Engineer: The target is a bacterial protein containing a ribosomal protein L7/L12 C-terminal domain, and the binder is a nanobody.

Target sequence: MVEKKIVDPKHYGLPPRTVLIKMGQKKFIIVIKRKSRIIMKDALMILKKAEIIKTKISGASVELEITAPICSKSIKFLKENGIKILKEIQD

Starting nanobody: QWQLVESGGGLVQAGGSLRLSCTASGFTVSTYIIGWYRQTAGNEREWVAFIAIGDPTDYADSVKGRFTISRDNAKNTVYLQMNSLKPEDTAVYYCAARNFLRNRESWGQGTPVTVSS

Modelled complex:
Amino acid sequence: MVEKKIVDPKHYGLPPRTVLIKMGQKKFIIVIKRKSRIIMKDALMILKKAEIIKTKISGASVELEITAPICSKSIKFLKENGIKILKEIQD
Amino acid sequence: QWQLVESGGGLVQAGGSLRLSCTASGFTVSTYIIGWYRQTAGNEREWVAFIAIGDPTDYADSVKGRFTISRDNAKNTVYLQMNSLKPEDTAVYYCAARNFLRNRESWGQGTPVTVSS
């Protein structure tokens, strides 16, 4: 069974309000729980966070878990830049 | 076969400017996330800026407003314009190309930047 932990985002250079899950040694999930739609501004911030994690942890994978709808442009952007979205809710 | 070559580093006075270049061969910079990173002795490598696939850019808070990343696809080159330099910006600067889908990356050799007070 893969160990799943909520971890301190500051250890990975991320803002303290970031909800970050670590699965095993090199798999990370950024969790965003909110009602408002995820738009390109948010997608850019998500990619920035993923890049910061990957800078600190060579070979890390970063996935996204969201509870809000996400616009089609943001989905395309994140997929093109290699961020897997867990359970998309497209408008 | 894939290569990135950094250039433009050197010694500069505080408040000065430098432009770093990262030229790719063997691949097209516009199809990768291109980032700039820096490292000081005894510390971990720090992300500075990226230009993402599709052209959006972002920056570390410590350099936002002073540094600008840009891409010239005709020259297959990414630039980091560094203005208002501070002694804290002293580091070896690396560029890298990343494709997260293929878990693939290529790094340059680094270019040293020294900012004197």

Where do they meet?

Analyst: On a mostly helical surface, where the target's hydrophobic L44, L47 and F77 lie among K48, E51, K54, E80 and N81, with G82 in an adjoining loop. The nanobody uses its framework and its binding loops, the CDRs. Numbering is sequential along each chain and follows no antibody scheme. All structures and outcomes here are computed predictions, untested by experiment.

Engineer: Call the best design so far the baseline. In the first round, does D58K/F100W make the binder attach better?

Analyst: No, it is predicted to attach far less well. In the baseline, CDR2's D58 rests against target L44, and CDR3's F100 against target K54 and G82. The variant has no reliable placement, so its contacts are unknown and neither change can be singled out. We keep the starting design.

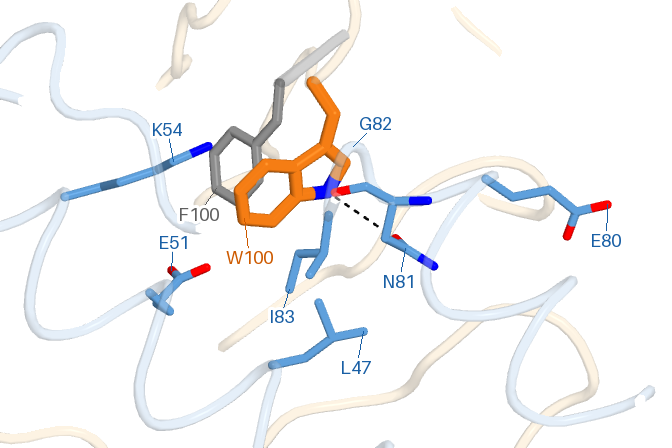
F100W near target K54 and G82, with the old side chain gray, the new one orange and target residues blue. In every panel, a dashed line is a polar contact in that particular model; only those that persist from model to model count as bonds in the text.

Engineer: True or false: I53E/F100L costs some binding.

Analyst: True, the predicted loss is large, and both changes are dropped. I53 in CDR2 lies against target E80 and N81, with a backbone hydrogen bond to N81. A glutamate there might be repelled by E80, but no dependable pose emerges, and the loss of the F100 ring could also matter.

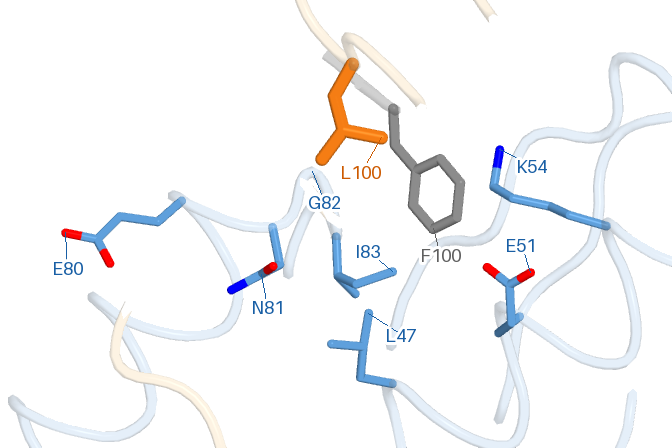
F100L overlaid on the earlier pose, near target K54, N81 and G82.

Engineer: What is the effect of F100I/L101A?

Analyst: Positive, by prediction, so this becomes the baseline. Both changes are in CDR3. I100 sits against target N81 and G82, where phenylalanine met K54 and G82. L101 only grazed G82, and A101 has no lasting contact. A compact side chain may fit this helix end better, though the pair shares the credit.

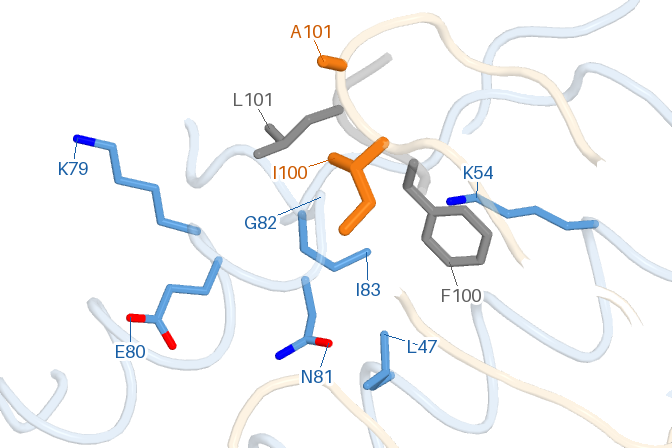
F100I/L101A with target K54, N81 and G82.

Engineer: What is the expected outcome of I53D/N103G against that baseline?

Analyst: Likely severely impaired, so it is set aside. I53 supplies packing against target E80 and N81, while CDR3's N103 hydrogen-bonds to the backbone of target G59. Both interactions could suffer, but the variant's position is too uncertain to tell.

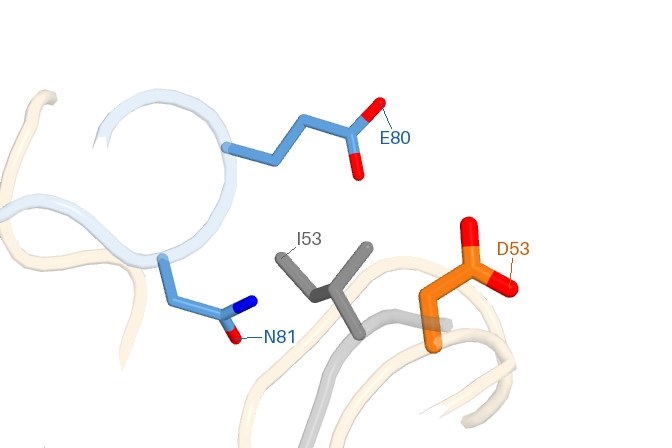
I53D overlaid on the earlier pose, beside target E80 and N81.

Engineer: Does the binder attach better after I100W?

Analyst: No, modelled binding is weaker, and I100 stays. Tryptophan keeps target G82, leaves N81, and reaches K54 and E51, hydrogen-bonding to the latter. Meanwhile, the binder's W47 and R98 stop packing against E51. The large ring seems to make its contacts at their expense.

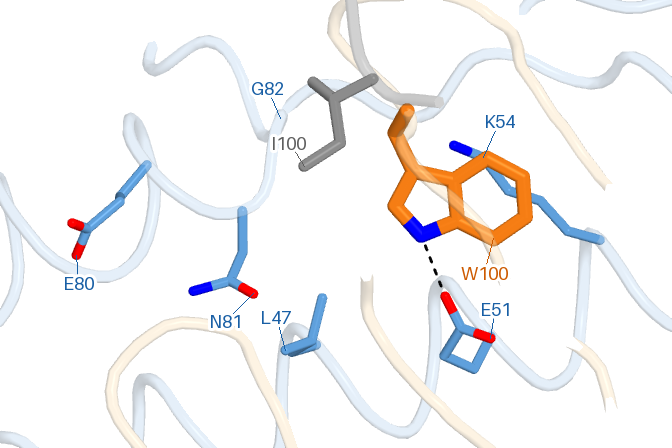
I100W among target E51, K54, N81 and G82.

Engineer: True or false: I53L/D58G weakens binding.

Analyst: False; predicted binding is about the same, and the baseline stands. Leucine preserves the packing and backbone hydrogen bond with target N81, though not the E80 contact. Glycine gives up target L44, and binder R98 comes near the similarly charged target K54. This suggests that leucine can stand in for isoleucine and D58 adds little, although the changes could offset each other.

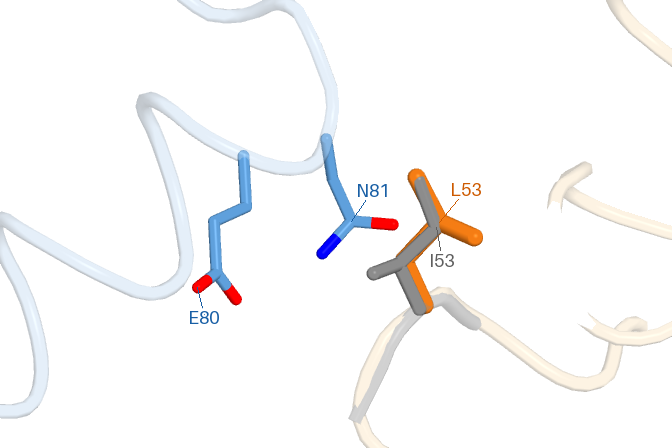
I53L beside target E80 and N81.

Engineer: How would you sum up the effect of P56D/I100F?

Analyst: Strongly negative in the prediction, so neither is kept. CDR2's P56 leans on target F77, and I100 on target N81 and G82. Aspartate would put a charge by an aromatic ring and remove proline's rigidity, while phenylalanine adds bulk. Without a trustworthy pose, these remain possible explanations.

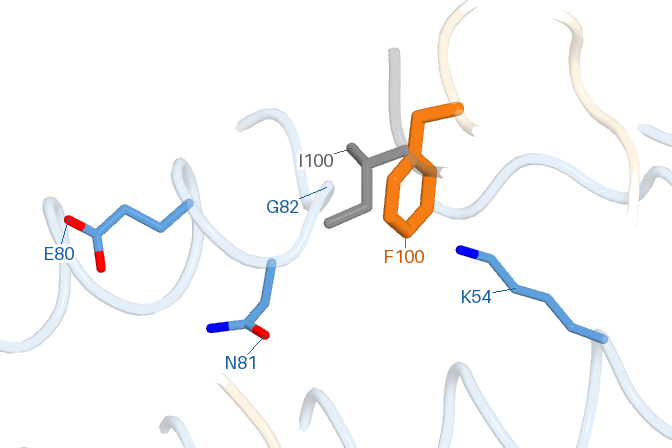
I100F overlaid on the earlier pose, near target K54, N81 and G82.

Engineer: What should we expect from T31N/I100F?

Analyst: Likely impaired binding, leaving the baseline as it is. Position 31 in CDR1 has no steady contact with either side chain. F100 trades target N81 for L47, E51, K54 and I83 while keeping G82, and binder I33 gains target L47. These broader contacts do not explain the decline.

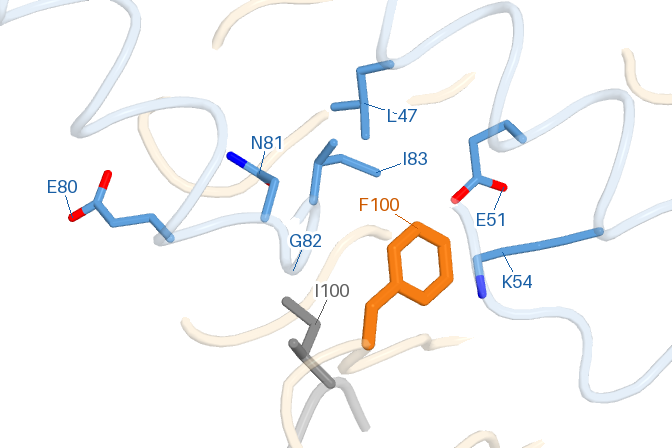
I100F with target L47, E51, K54, G82 and I83.

Engineer: Does D58E help the binder attach?

Analyst: Yes, it is predicted to attach better, and E58 joins the baseline. Aspartate touches only target L44, whereas glutamate lies against both L44 and K48. Framework Y37 also gains packing on target E51. The extra methylene plausibly supplies reach, and an acid suits a lysine's neighborhood, though no salt bridge appears between them.

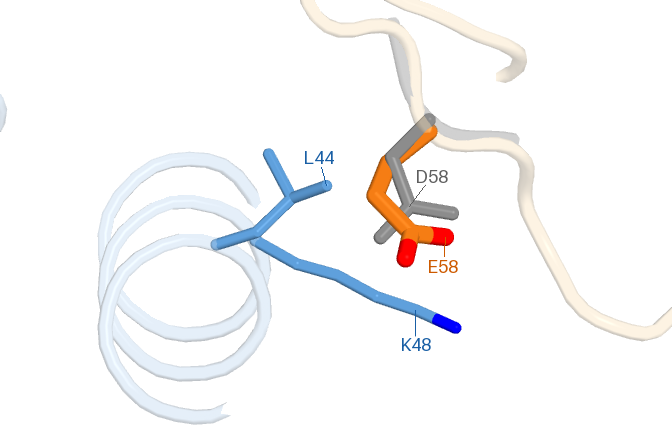
D58E beside target L44 and K48.

Engineer: True or false: E58D/I100P gives up some binding.

Analyst: True, computed binding falls, so E58 and I100 remain. The shorter aspartate only brushes target L44 and K48, and proline holds target N81 but loses G82. Binder N103 gains a hydrogen bond to the backbone of target A60, but target E51 loses its hydrogen bond from Y37 and its packing with Y37 and W47. Undoing the previous round probably contributes; proline's share is unclear.

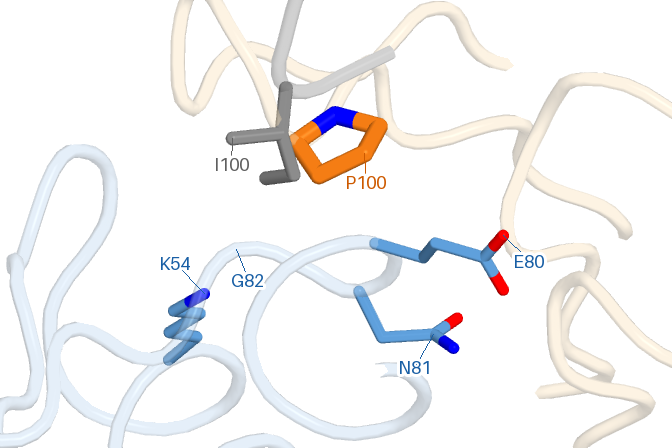
I100P near target N81 and G82.

Engineer: Briefly, what is the effect of I53D alone?

Analyst: Sharply negative for predicted binding, and it is not adopted. Isoleucine engages target E80 and N81, while aspartate holds no stable contact. The disturbance spreads: binder Y37, F50 and P56 lose their packing on target E51, L44 and F77, respectively. I53 may therefore help seat the wider interface.

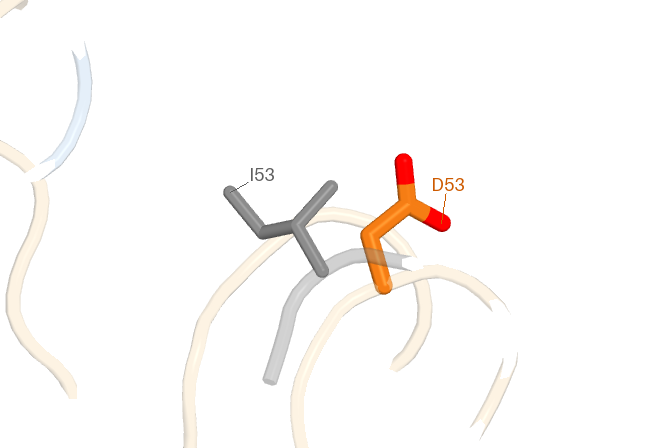
I53D, with the old binder overlaid on the new pose and no target residue close enough to draw.

Engineer: Give me the expected outcome of Y32N/I100V.

Analyst: Likely improved, and both changes carry forward. Position 32 in CDR1 has no persistent target contact before or after. Valine covers target N81 and G82 just as isoleucine does, and framework R45 now meets target T55. A subtle reseating is possible, but the contacts do not reveal which change is responsible.

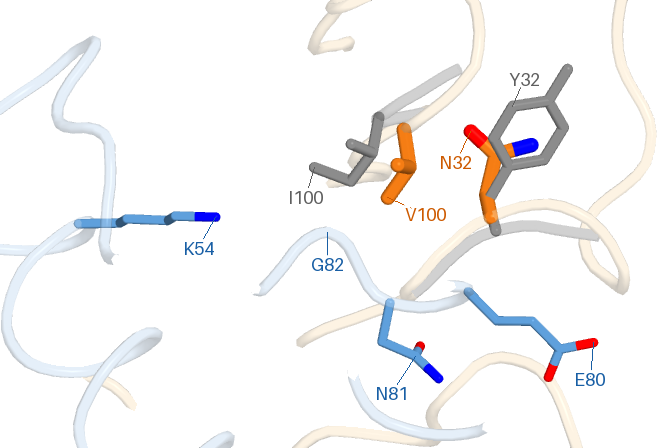
Y32N/I100V with target K54, N81 and G82.

Engineer: On this baseline, does I53D make the binder attach better?

Analyst: No, it is expected to attach far less well, so I53 stays. The backbone hydrogen bond to target N81 survives, but the packing there disappears and the carboxylate sits near target E80. Lost packing and charge repulsion are the likely costs, and the backbone bond alone seems insufficient.

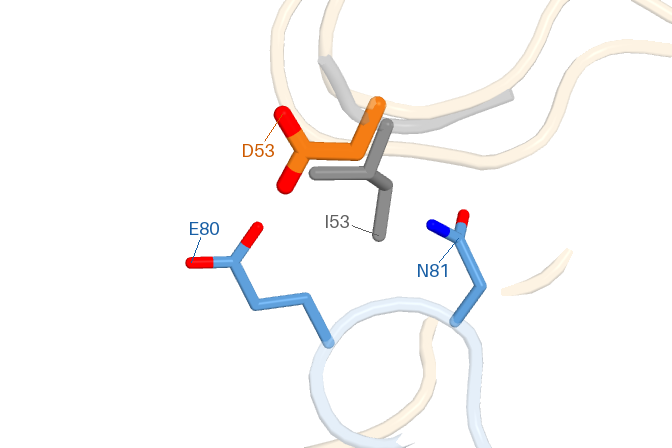
I53D next to target E80 and N81.

Engineer: True or false: A52V/I53F would cost binding.

Analyst: True, and heavily, according to the prediction. The baseline is unchanged. In CDR2, A52 fits against target F77 and I53 against target N81. Enlarging both neighbors may crowd the helix, but the variant cannot be placed with enough certainty to show that.

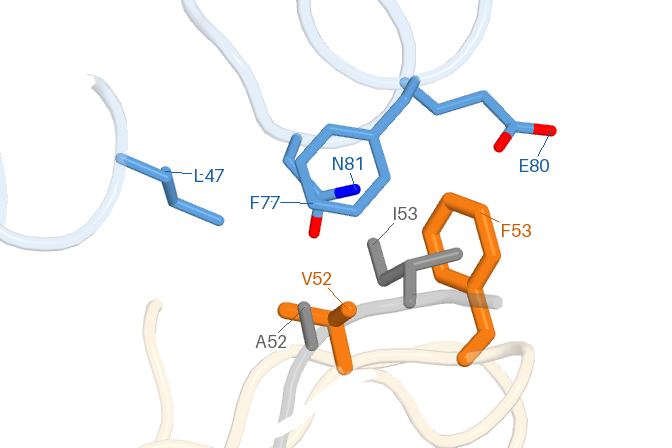
A52V/I53F overlaid on the earlier pose, near target F77, E80 and N81.

Engineer: In a word or two, what does F50I do?

Analyst: Very negative, as modelled, so we retain F50. This CDR2 ring spans target L44, L47, K48 and E51. Isoleucine reaches only L47 and E51, and binder R45 loses target T55. Being hydrophobic is apparently not enough here; the ring's breadth seems necessary to cover the helix face.

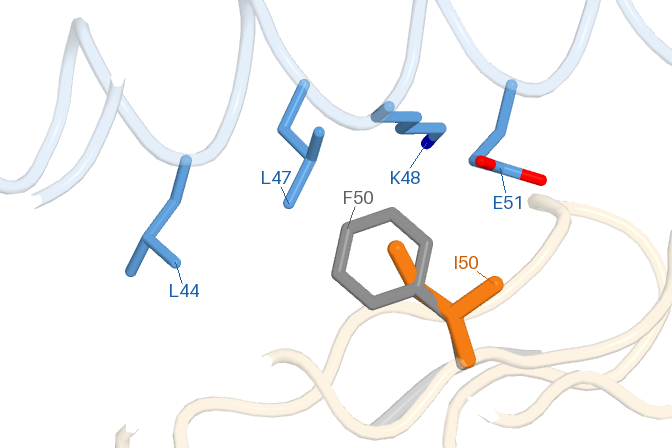
F50I against target L44, L47, K48 and E51.

Engineer: How is V100F expected to compare with the baseline?

Analyst: Likely impaired, and valine remains. Both side chains contact target N81 and G82, but with phenylalanine, binder I33 gains target L47 while R45 loses target T55. The bulk may shift how the binder sits. As a single change, it supports a preference for compact side chains here, as I100W does.

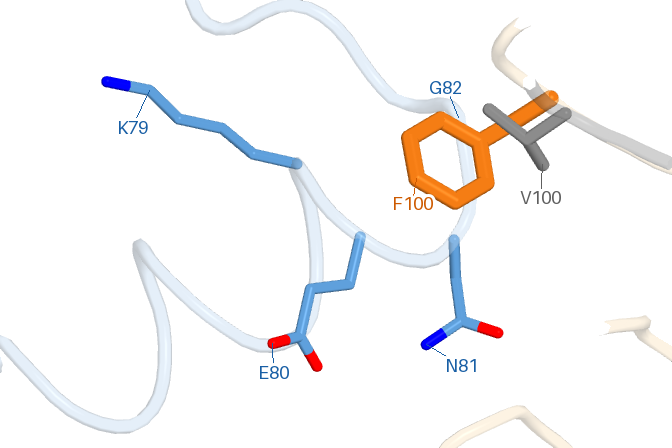
V100F beside target E80, N81 and G82.

Engineer: Is attachment better after A52Y?

Analyst: No, predicted attachment is much weaker, and A52 is kept. Alanine touches just target F77. Tyrosine adds target L44 and L47 and a hydrogen bond to the K48 backbone. Elsewhere, binder I33 and N103 gain contacts, but Y37 switches its hydrogen bond from target E51 to T55, W47 loses E51, and R45 loses T55. Accommodating the ring appears to disrupt the framework's fit.

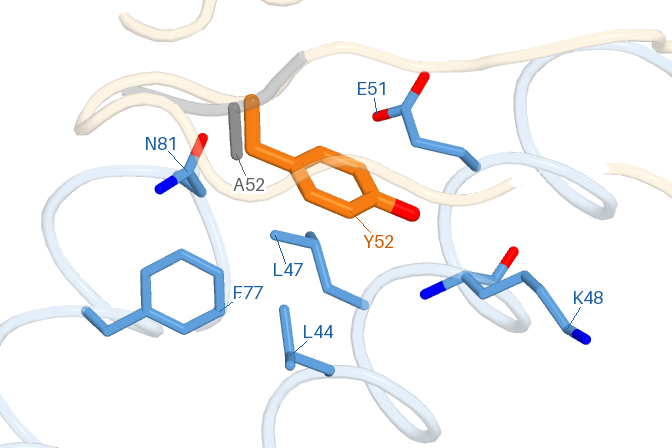
A52Y among target L44, L47, K48 and F77.

Engineer: Which design ranks best overall?

Analyst: The one carrying Y32N/D58E/F100V/L101A relative to the start. It is predicted to bind far better than the starting nanobody, with a confidently modelled interface.

Its sequence: QWQLVESGGGLVQAGGSLRLSCTASGFTVSTNIIGWYRQTAGNEREWVAFIAIGDPTEYADSVKGRFTISRDNAKNTVYLQMNSLKPEDTAVYYCAARNVARNRESWGQGTPVTVSS

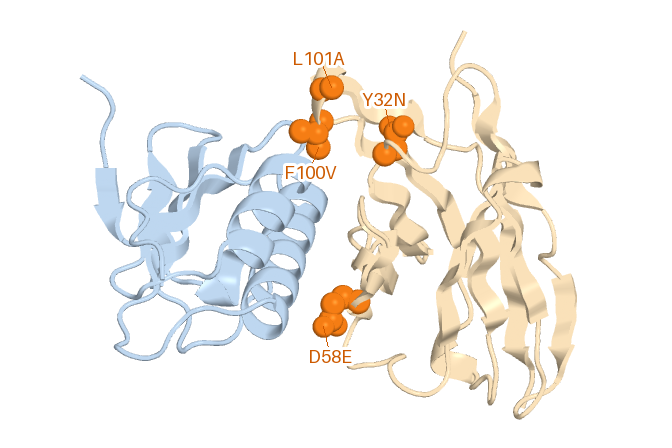
The whole final complex, with the target pale blue, the binder pale orange and side chains that differ from the start as orange spheres.

Engineer: So what does this target want from a binder?

Analyst: The predictions favor a closely fitted CDR2: a broad aromatic at 50 across target L44, L47, K48 and E51, a small residue at 52 against F77, and an aliphatic one at 53 against N81. At 58 they prefer glutamate, which reaches target K48, to aspartate. In CDR3, they favor valine or isoleucine at 100, beside target N81 and G82.

Around these, binder Y37 and W47 meet the helix bearing target E51, and P56 covers target L44 and F77. Binder E44, D61 and R98 form salt bridges with target K56, K48 and E51, respectively. None of these supporting residues is varied alone, so their importance is inferred from contacts.

The predictions argue against an acid at 53 near target E80, trading the ring at 50 for a smaller side chain, and placing large aromatics at 52 or 100, even when those rings touch more of the target.